# Substitutions in a nanobody against a Kineosporia LppA family lipoprotein

The target, an LppA family lipoprotein from Kineosporia: MSASMSQADAEKELQSRPSYEQGSKDYLAMLAEMRGVFDELAPDLKWTQKEPAEVSSGICAPPFQKIEAAESGTFEAGYAQGSTPDAAWPEAKQKLIDIAAQYGFTVVNELRDAPQDRAITISNGQDGTVEFGDYGNTTLAVNGSCLLHENATSGNPSGG

The starting nanobody, numbered sequentially: QVQLVESGGGSVQAGGSLRLSCAASGTITRIEAMGWFRQAPGKEREGVAALNIRNGRAYYADSVKGRFTVSLDNAKNTVYLQMNSLKPEDTALYYCAAALGITIMFFDEELYDYWGQGTQVTVSA

This is the structural model for those sequences.
Amino acid sequence: MSASMSQADAEKELQSRPSYEQGSKDYLAMLAEMRGVFDELAPDLKWTQKEPAEVSSGICAPPFQKIEAAESGTFEAGYAQGSTPDAAWPEAKQKLIDIAAQYGFTVVNELRDAPQDRAITISNGQDGTVEFGDYGNTTLAVNGSCLLHENATSGNPSGG
Amino acid sequence: QVQLVESGGGSVQAGGSLRLSCAASGTITRIEAMGWFRQAPGKEREGVAALNIRNGRAYYADSVKGRFTVSLDNAKNTVYLQMNSLKPEDTALYYCAAALGITIMFFDEELYDYWGQGTQVTVSA
Repeated sequence: MSASMSQADAEKELQSRPSYEQGSKDYLAMLAEMRGVFDELAPDLKWTQKEPAEVSSGICAPPFQKIEAAESGTFEAGYAQGSTPDAAWPEAKQKLIDIAAQYGFTVVNELRDAPQDRAITISNGQDGTVEFGDYGNTTLAVNGSCLLHENATSGNPSGG
Repeated sequence: QVQLVESGGGSVQAGGSLRLSCAASGTITRIEAMGWFRQAPGKEREGVAALNIRNGRAYYADSVKGRFTVSLDNAKNTVYLQMNSLKPEDTALYYCAAALGITIMFFDEELYDYWGQGTQVTVSA
């Protein structure tokens, strides 16, 4: 990653991305589709949330940390006690990856892939990641990319 | 198996500082997150600060932002909680916890697999 991106270049990069509000809608829609996979293939999982939700937002990581109109959010489908059955896991995994790809999350990192010990991250090639875990509890969430709120994306450039 | 031992608690006057330590041992290479939780008398236990071990990102409850800092010393396998500008409402039993599964739900206690026994912090007015 470039360690020397200027603030003007960082602002220009964010202006090329979706707004925070649009990105949030996309992340929540993606998580809902992914939840549907587990609701179908692992119906005994009892999720703590009825539907995906934004749970926090904050100052973006470098190089975007000084851009006040930008935030990165955390979005959760929730967690559930238990694991996807081993017989269903290959199908569930592939469907999770396929859904992520439809939303631009194409860089798959399978950290662990064993019964009751699964960990996958899927990057969008920016600073966004889908995070799936299964270690006694199943978790599904998104760290969103750094995005400008809609007021900032309406063509109001910040000084470089 | 992971063992967590907190230390550094004590009594201070309001406005003072303390640094809590959480030393981890055992199968620590599997830890994905370390969290600090606290329980004040008569209240539910709540998340205070957490650290994503894979990427080093820290997370804070709103009530402690700007006053508390979480950090990791890899050489000592120890996570610290630096607490500055302490207030009487920070009085609580502070717990360290470790999660072995991937999580970004850092303040959901159920997702933490191992817990220390706690260290008391008392802040007098």

All structures and outcomes were computed, and none was confirmed by experiment.

## Trial 1: R54Q and R57T

In the binder's CDR2, R54 formed a salt bridge with target E131, while R57 grazed target S72. The predicted outcome of R54Q with R57T was a large loss of engagement. The variant could not be placed reliably, so contacts offered no explanation, and the starting design remained the parent.

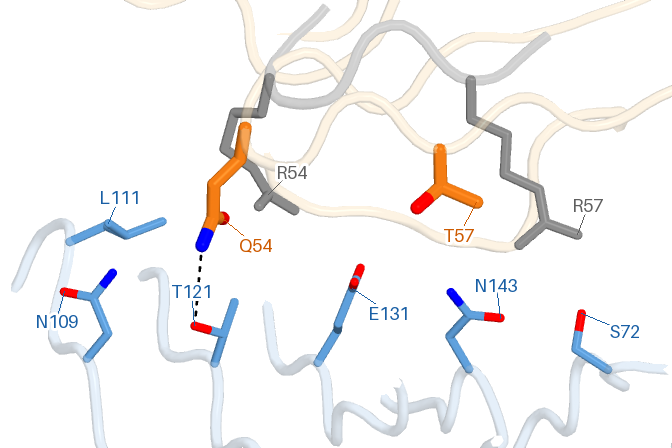
R54Q and R57T (old side chains gray, new orange), with target residues including S72 and E131 in blue. The close-ups each come from a single predicted structure, whose polar contacts are dashed; the description keeps to bonds found in a majority of the models.

## Trial 2: R30K and E110Q

Binder R30, in CDR1, paired with target D117 and lay against the like-charged target R112; E110, in CDR3, hydrogen-bonded to target Y79. Relative to the parent, R30K with E110Q seemed to disfavor the modelled complex. The salt bridge and hydrogen bond survived, but K30 left R112 and binder I102 left target E131. Arginine's flat guanidinium may offer packing that lysine cannot.

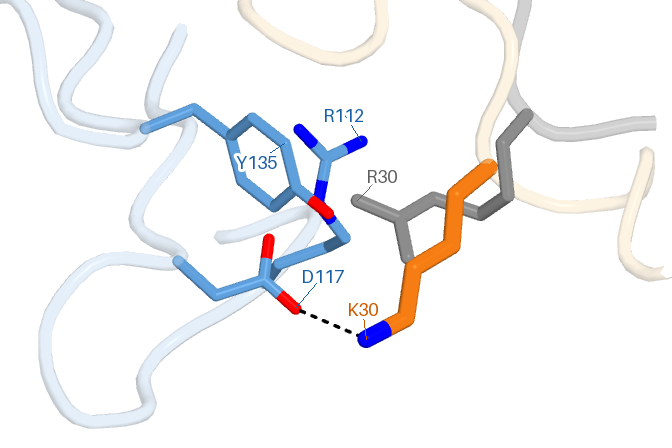
R30K with target R112, D117 and Y135.

## Trial 3: G101T and E110W

Binder G101 lightly touched target R112 and Y135, and E110 rested on target Y79. By the model's reckoning, the G101T/E110W variant was a far weaker binder than the parent. No dependable arrangement emerged. A β-branched threonine might have strained the loop, or tryptophan crowded it.

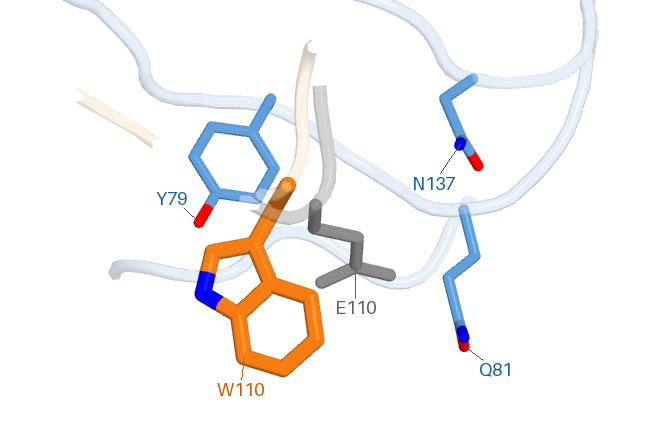
E110W with target Y79, Q81 and N137.

## Trial 4: R54V and I104N

Binder R54 paired with target E131, while I104 lay against target T74, A141 and V142. With R54V and I104N, the binder was expected to bind much less tightly. Its position became uncertain, although losing a hydrophobic side chain from the target's strands plausibly contributed.

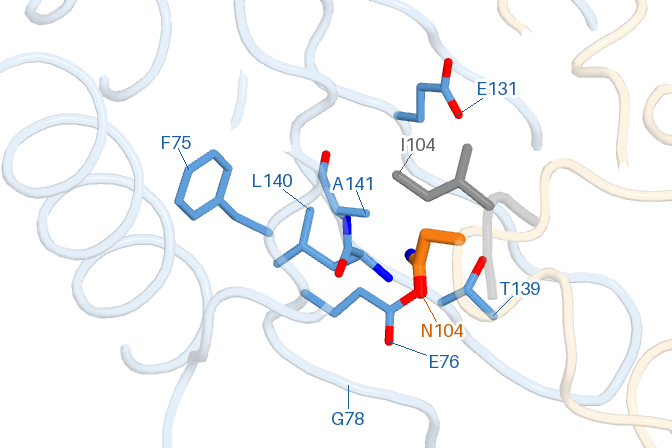
I104N with target E76, E131, T139 and A141.

## Trial 5: R30D and I104N

I104N was now combined with R30D, which reversed the binder's charge beside target D117 and R112. The computed outcome was a loss of engagement. N104 hydrogen-bonded to target E131 and N143 and still touched A141, but binder I102 left E131. D30 found no lasting partner, perhaps because D117 repelled it.

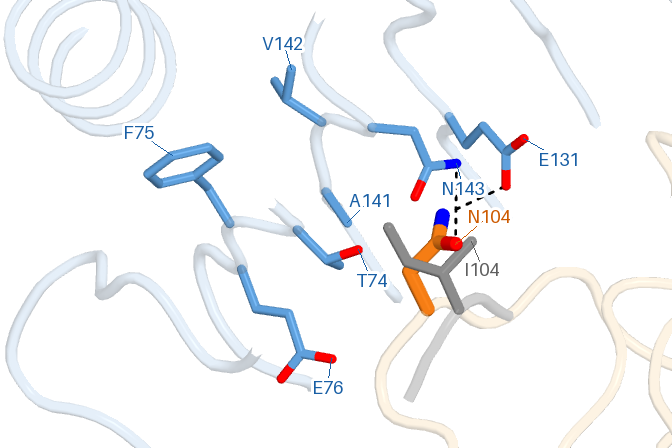
I104N with target T74, E131, A141 and N143.

## Trial 6: R30Y and M105K

Binder R30 bridged to target D117, and M105 spread across target E76, G78, Y79 and T139. Against the parent, R30Y with M105K appeared to strongly disfavor complex formation in the prediction. There was no trustworthy complex to inspect. Tyrosine could not keep the salt bridge, and lysine's charge may have been costly to bury.

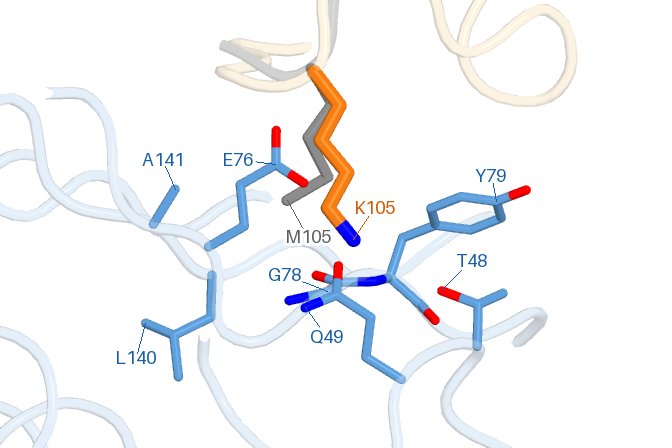
M105K, overlaid on the parent's pose, with target E76, G78 and Y79.

## Trial 7: E32Y and I104F

Binder E32 formed a salt bridge with target R112, and I104 sat against target T74, A141 and V142. The model made the E32Y/I104F variant a far weaker binder than the parent. Its placement was unresolved; the lost charge, the aromatic bulk or both could have been responsible.

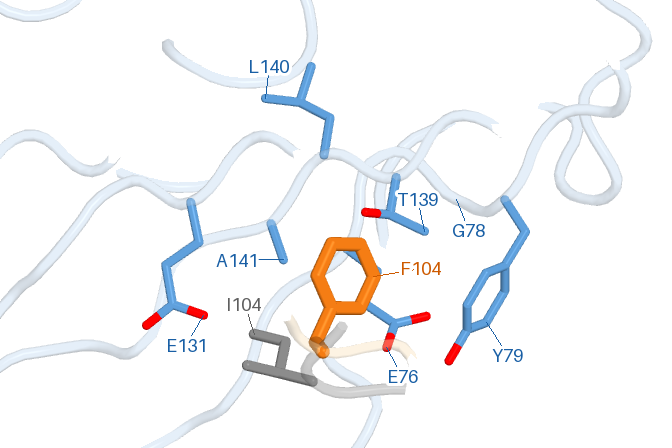
I104F with target E76, Y79, T139 and A141.

## Trial 8: G101I and L111T

Binder G101 skimmed target R112 and Y135, while binder L111 packed against target Y79, N137 and T139. With G101I and L111T, much looser binding was expected. The complex was again poorly defined. Isoleucine shares threonine's β-branch, a possible liability at 101, but shortening the leucine could equally have mattered.

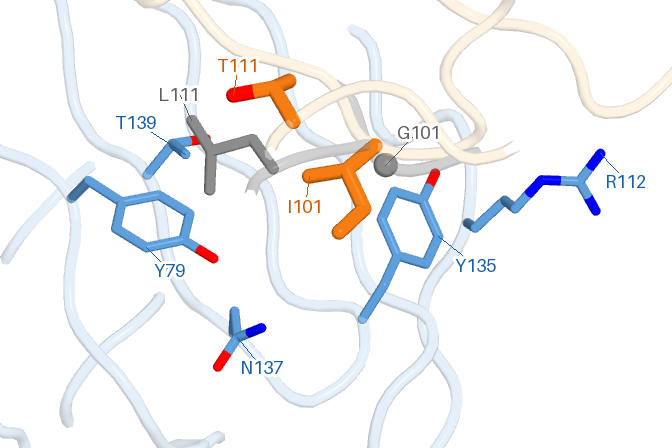
G101I and L111T with target Y79, Y135, N137 and T139.

## Trial 9: R30Q and E32M

Binder R30 and E32 complemented the charges of target D117 and R112. The predicted result of R30Q with E32M was poorer engagement. Q30 only brushed R112, M32 settled on target L111, and CDR3 lost some packing. A new hydrogen bond from binder N52 to target E131 apparently did not make up for the missing salt bridges.

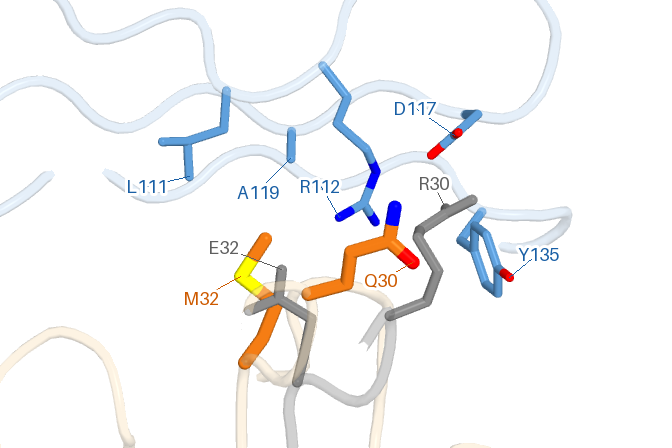
R30Q and E32M with target L111, R112 and D117.

## Trial 10: R30F and E32W

R30F and E32W replaced the same salt-bridging binder residues with aromatics. Relative to the parent, they seemed to greatly disfavor the modelled complex. No convincing binding mode remained, suggesting that large rings suited this charged patch even less than flexible neutral chains.

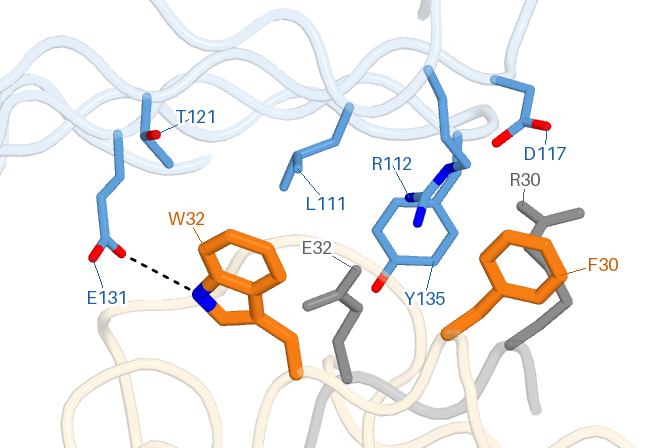
R30F and E32W with target L111, R112 and D117.

## Trial 11: L100F and L111W

Binder L100 touched target Y135 and made a backbone hydrogen bond to target R112; binder L111 lay on target Y79, N137 and T139. By the model's estimate, the L100F/L111W variant was a weaker binder than the parent. Both rings kept those contacts, but binder I104 shifted from target T74 to E76, M105 lost E76, and R54 lost its salt bridge. The extra bulk may have disturbed the fit elsewhere.

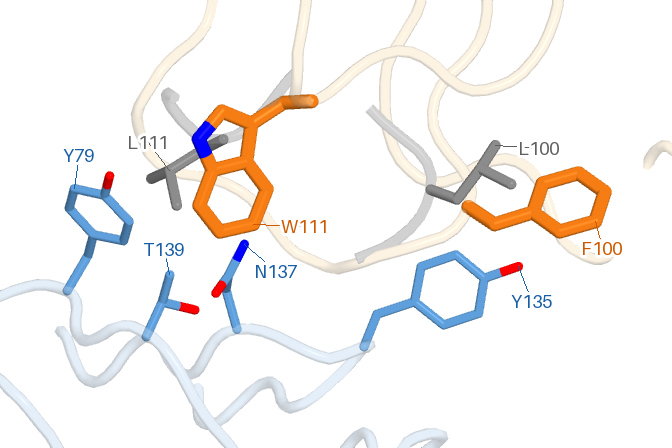
L100F and L111W with target Y79, Y135, N137 and T139.

## Trial 12: M105A and D108T

Binder M105 covered target E76, G78, Y79 and T139, while D108 touched Y79 with its carboxylate near that of E76. With M105A and D108T, the binder was expected to bind more tightly, and this variant became the parent.

Both new residues packed against Y79. Binder I104 left target T74 and took over methionine's contacts with E76, G78 and T139, while I102 lost its packing on target E131. Relief of charge repulsion and this repacking were both plausible causes, and the trial did not separate them.

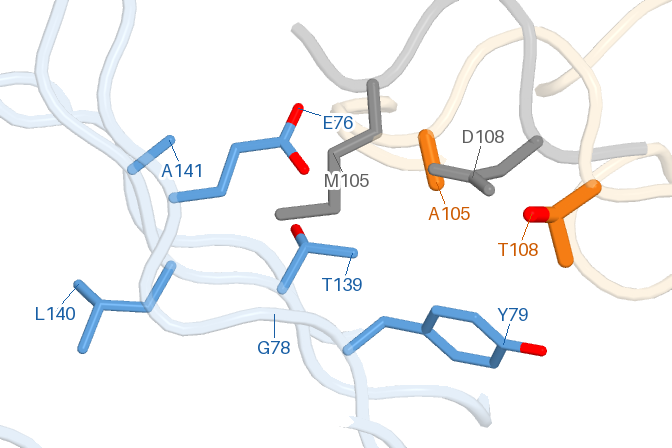
M105A and D108T with target E76, G78, Y79 and T139.

## Trial 13: L100R and G101L

Binder L100 engaged target R112 and Y135, which G101 scarcely reached. The predicted outcome of L100R with G101L was essentially no change in engagement, so the parent was kept.

R100 added a hydrogen bond to Y135, and L101 covered target G133, D134, Y135, N137 and T139. Meanwhile, binder R54 left target E131 and approached R112, and binder L111 lost T139. Positive charge gathering near R112 may have offset the added packing.

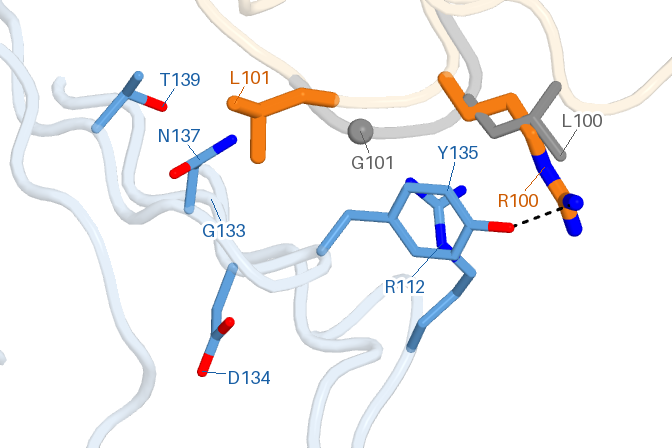
L100R and G101L with target R112, G133, Y135 and N137.

## Trial 14: R54Y and A105S

In the parent, R54 paired with target E131 and A105 touched target Y79. By comparison, R54Y with A105S seemed to strongly disfavor the computed complex. Y54 hydrogen-bonded to target N109 and lay on T121, while S105 bonded to target E76. However, binder L100, I104 and D113 lost contacts with target R112, G78 and Y135, respectively, suggesting that the new bonds came at the expense of CDR3's seating.

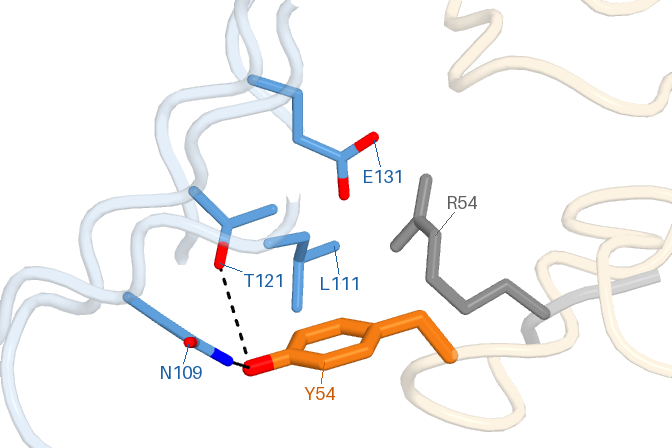
R54Y with target N109, L111, T121 and E131.

## Trial 15: I104L and L111K

Binder I104 now rested on target E76, G78, T139 and A141, and binder L111 on target Y79, N137 and T139. The model rated the I104L/L111K variant a much weaker binder than the parent. It gave no reliable geometry, leaving altered shape at 104 and a partly buried charge at 111 as possible causes.

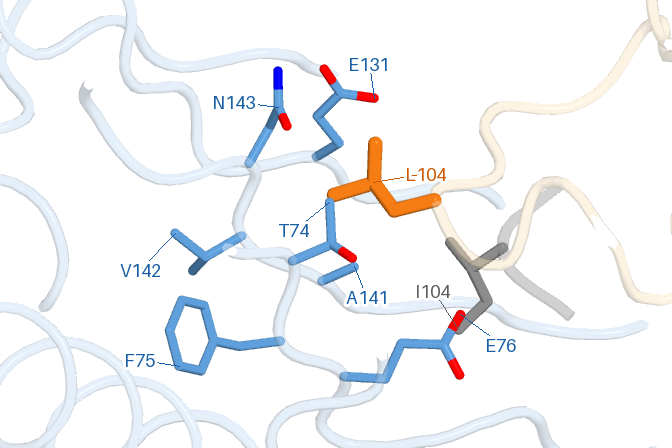
I104L with target T74, E76 and A141.

## Trial 16: G101L and T103G

Binder G101 made only glancing contact with target R112 and Y135, and T103 had no consistent partner. With G101L and T103G, the binder was expected to bind much more tightly, and both substitutions were kept.

L101 again covered target G133, D134, Y135, N137 and T139, while the G103 backbone hydrogen-bonded to target E131. Binder R54 traded E131 for target L111, R57 bonded to the backbone of target G73, and Y59 touched target S56. Since G101L had brought no net gain alongside L100R, glycine's flexibility, the retention of L100 or both may have let its packing pay off.

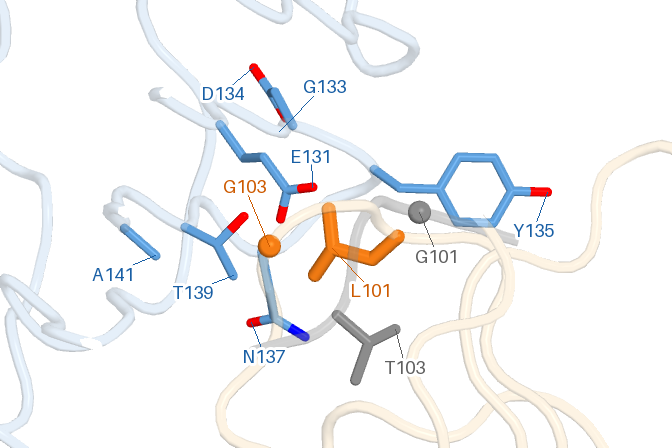
G101L and T103G with target E131, G133, Y135 and T139.

## The final design and what the target wants

The best design carried G101L, T103G, M105A and D108T and was predicted to bind far better than the start: QVQLVESGGGSVQAGGSLRLSCAASGTITRIEAMGWFRQAPGKEREGVAALNIRNGRAYYADSVKGRFTVSLDNAKNTVYLQMNSLKPEDTALYYCAAALLIGIAFFTEELYDYWGQGTQVTVSA

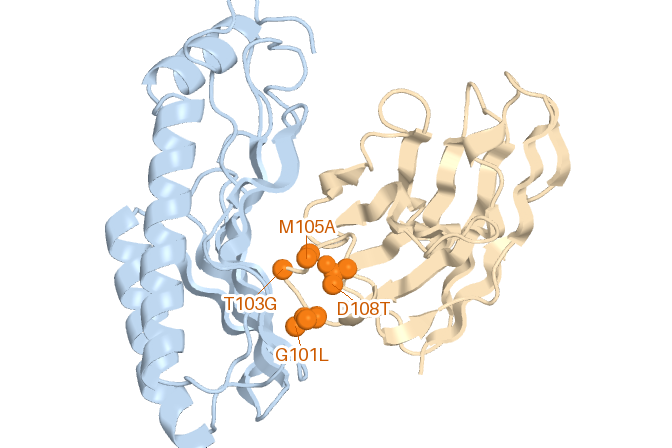
The final complex, with the target pale blue, the binder pale orange and the substituted side chains as orange spheres.

The predictions favored a CDR3 fitted closely to the target's strands. Aliphatic binder residues carried much of that fit: L100 and L101 around target Y135, I102 on target A119 and E131, and L111 on target Y79 and N137. Binder D113 also lay against Y135. The preferred loop combined glycine at 103, isoleucine at 104, a small side chain at 105 and a neutral one at 108, although paired substitutions left individual contributions uncertain.

Elsewhere, the predictions favored binder R30 and E32 opposite target D117 and R112, with R54, R57 and Y59 supporting from CDR2. Every variant replacing R54 fared much worse, yet its salt bridge proved dispensable. The predictions argued against neutralizing or reversing the CDR1 charges, and against combinations placing aromatics at 30, 32, 104, 110 or 111, β-branched residues at 101, or polar residues at 104, 105 or 111.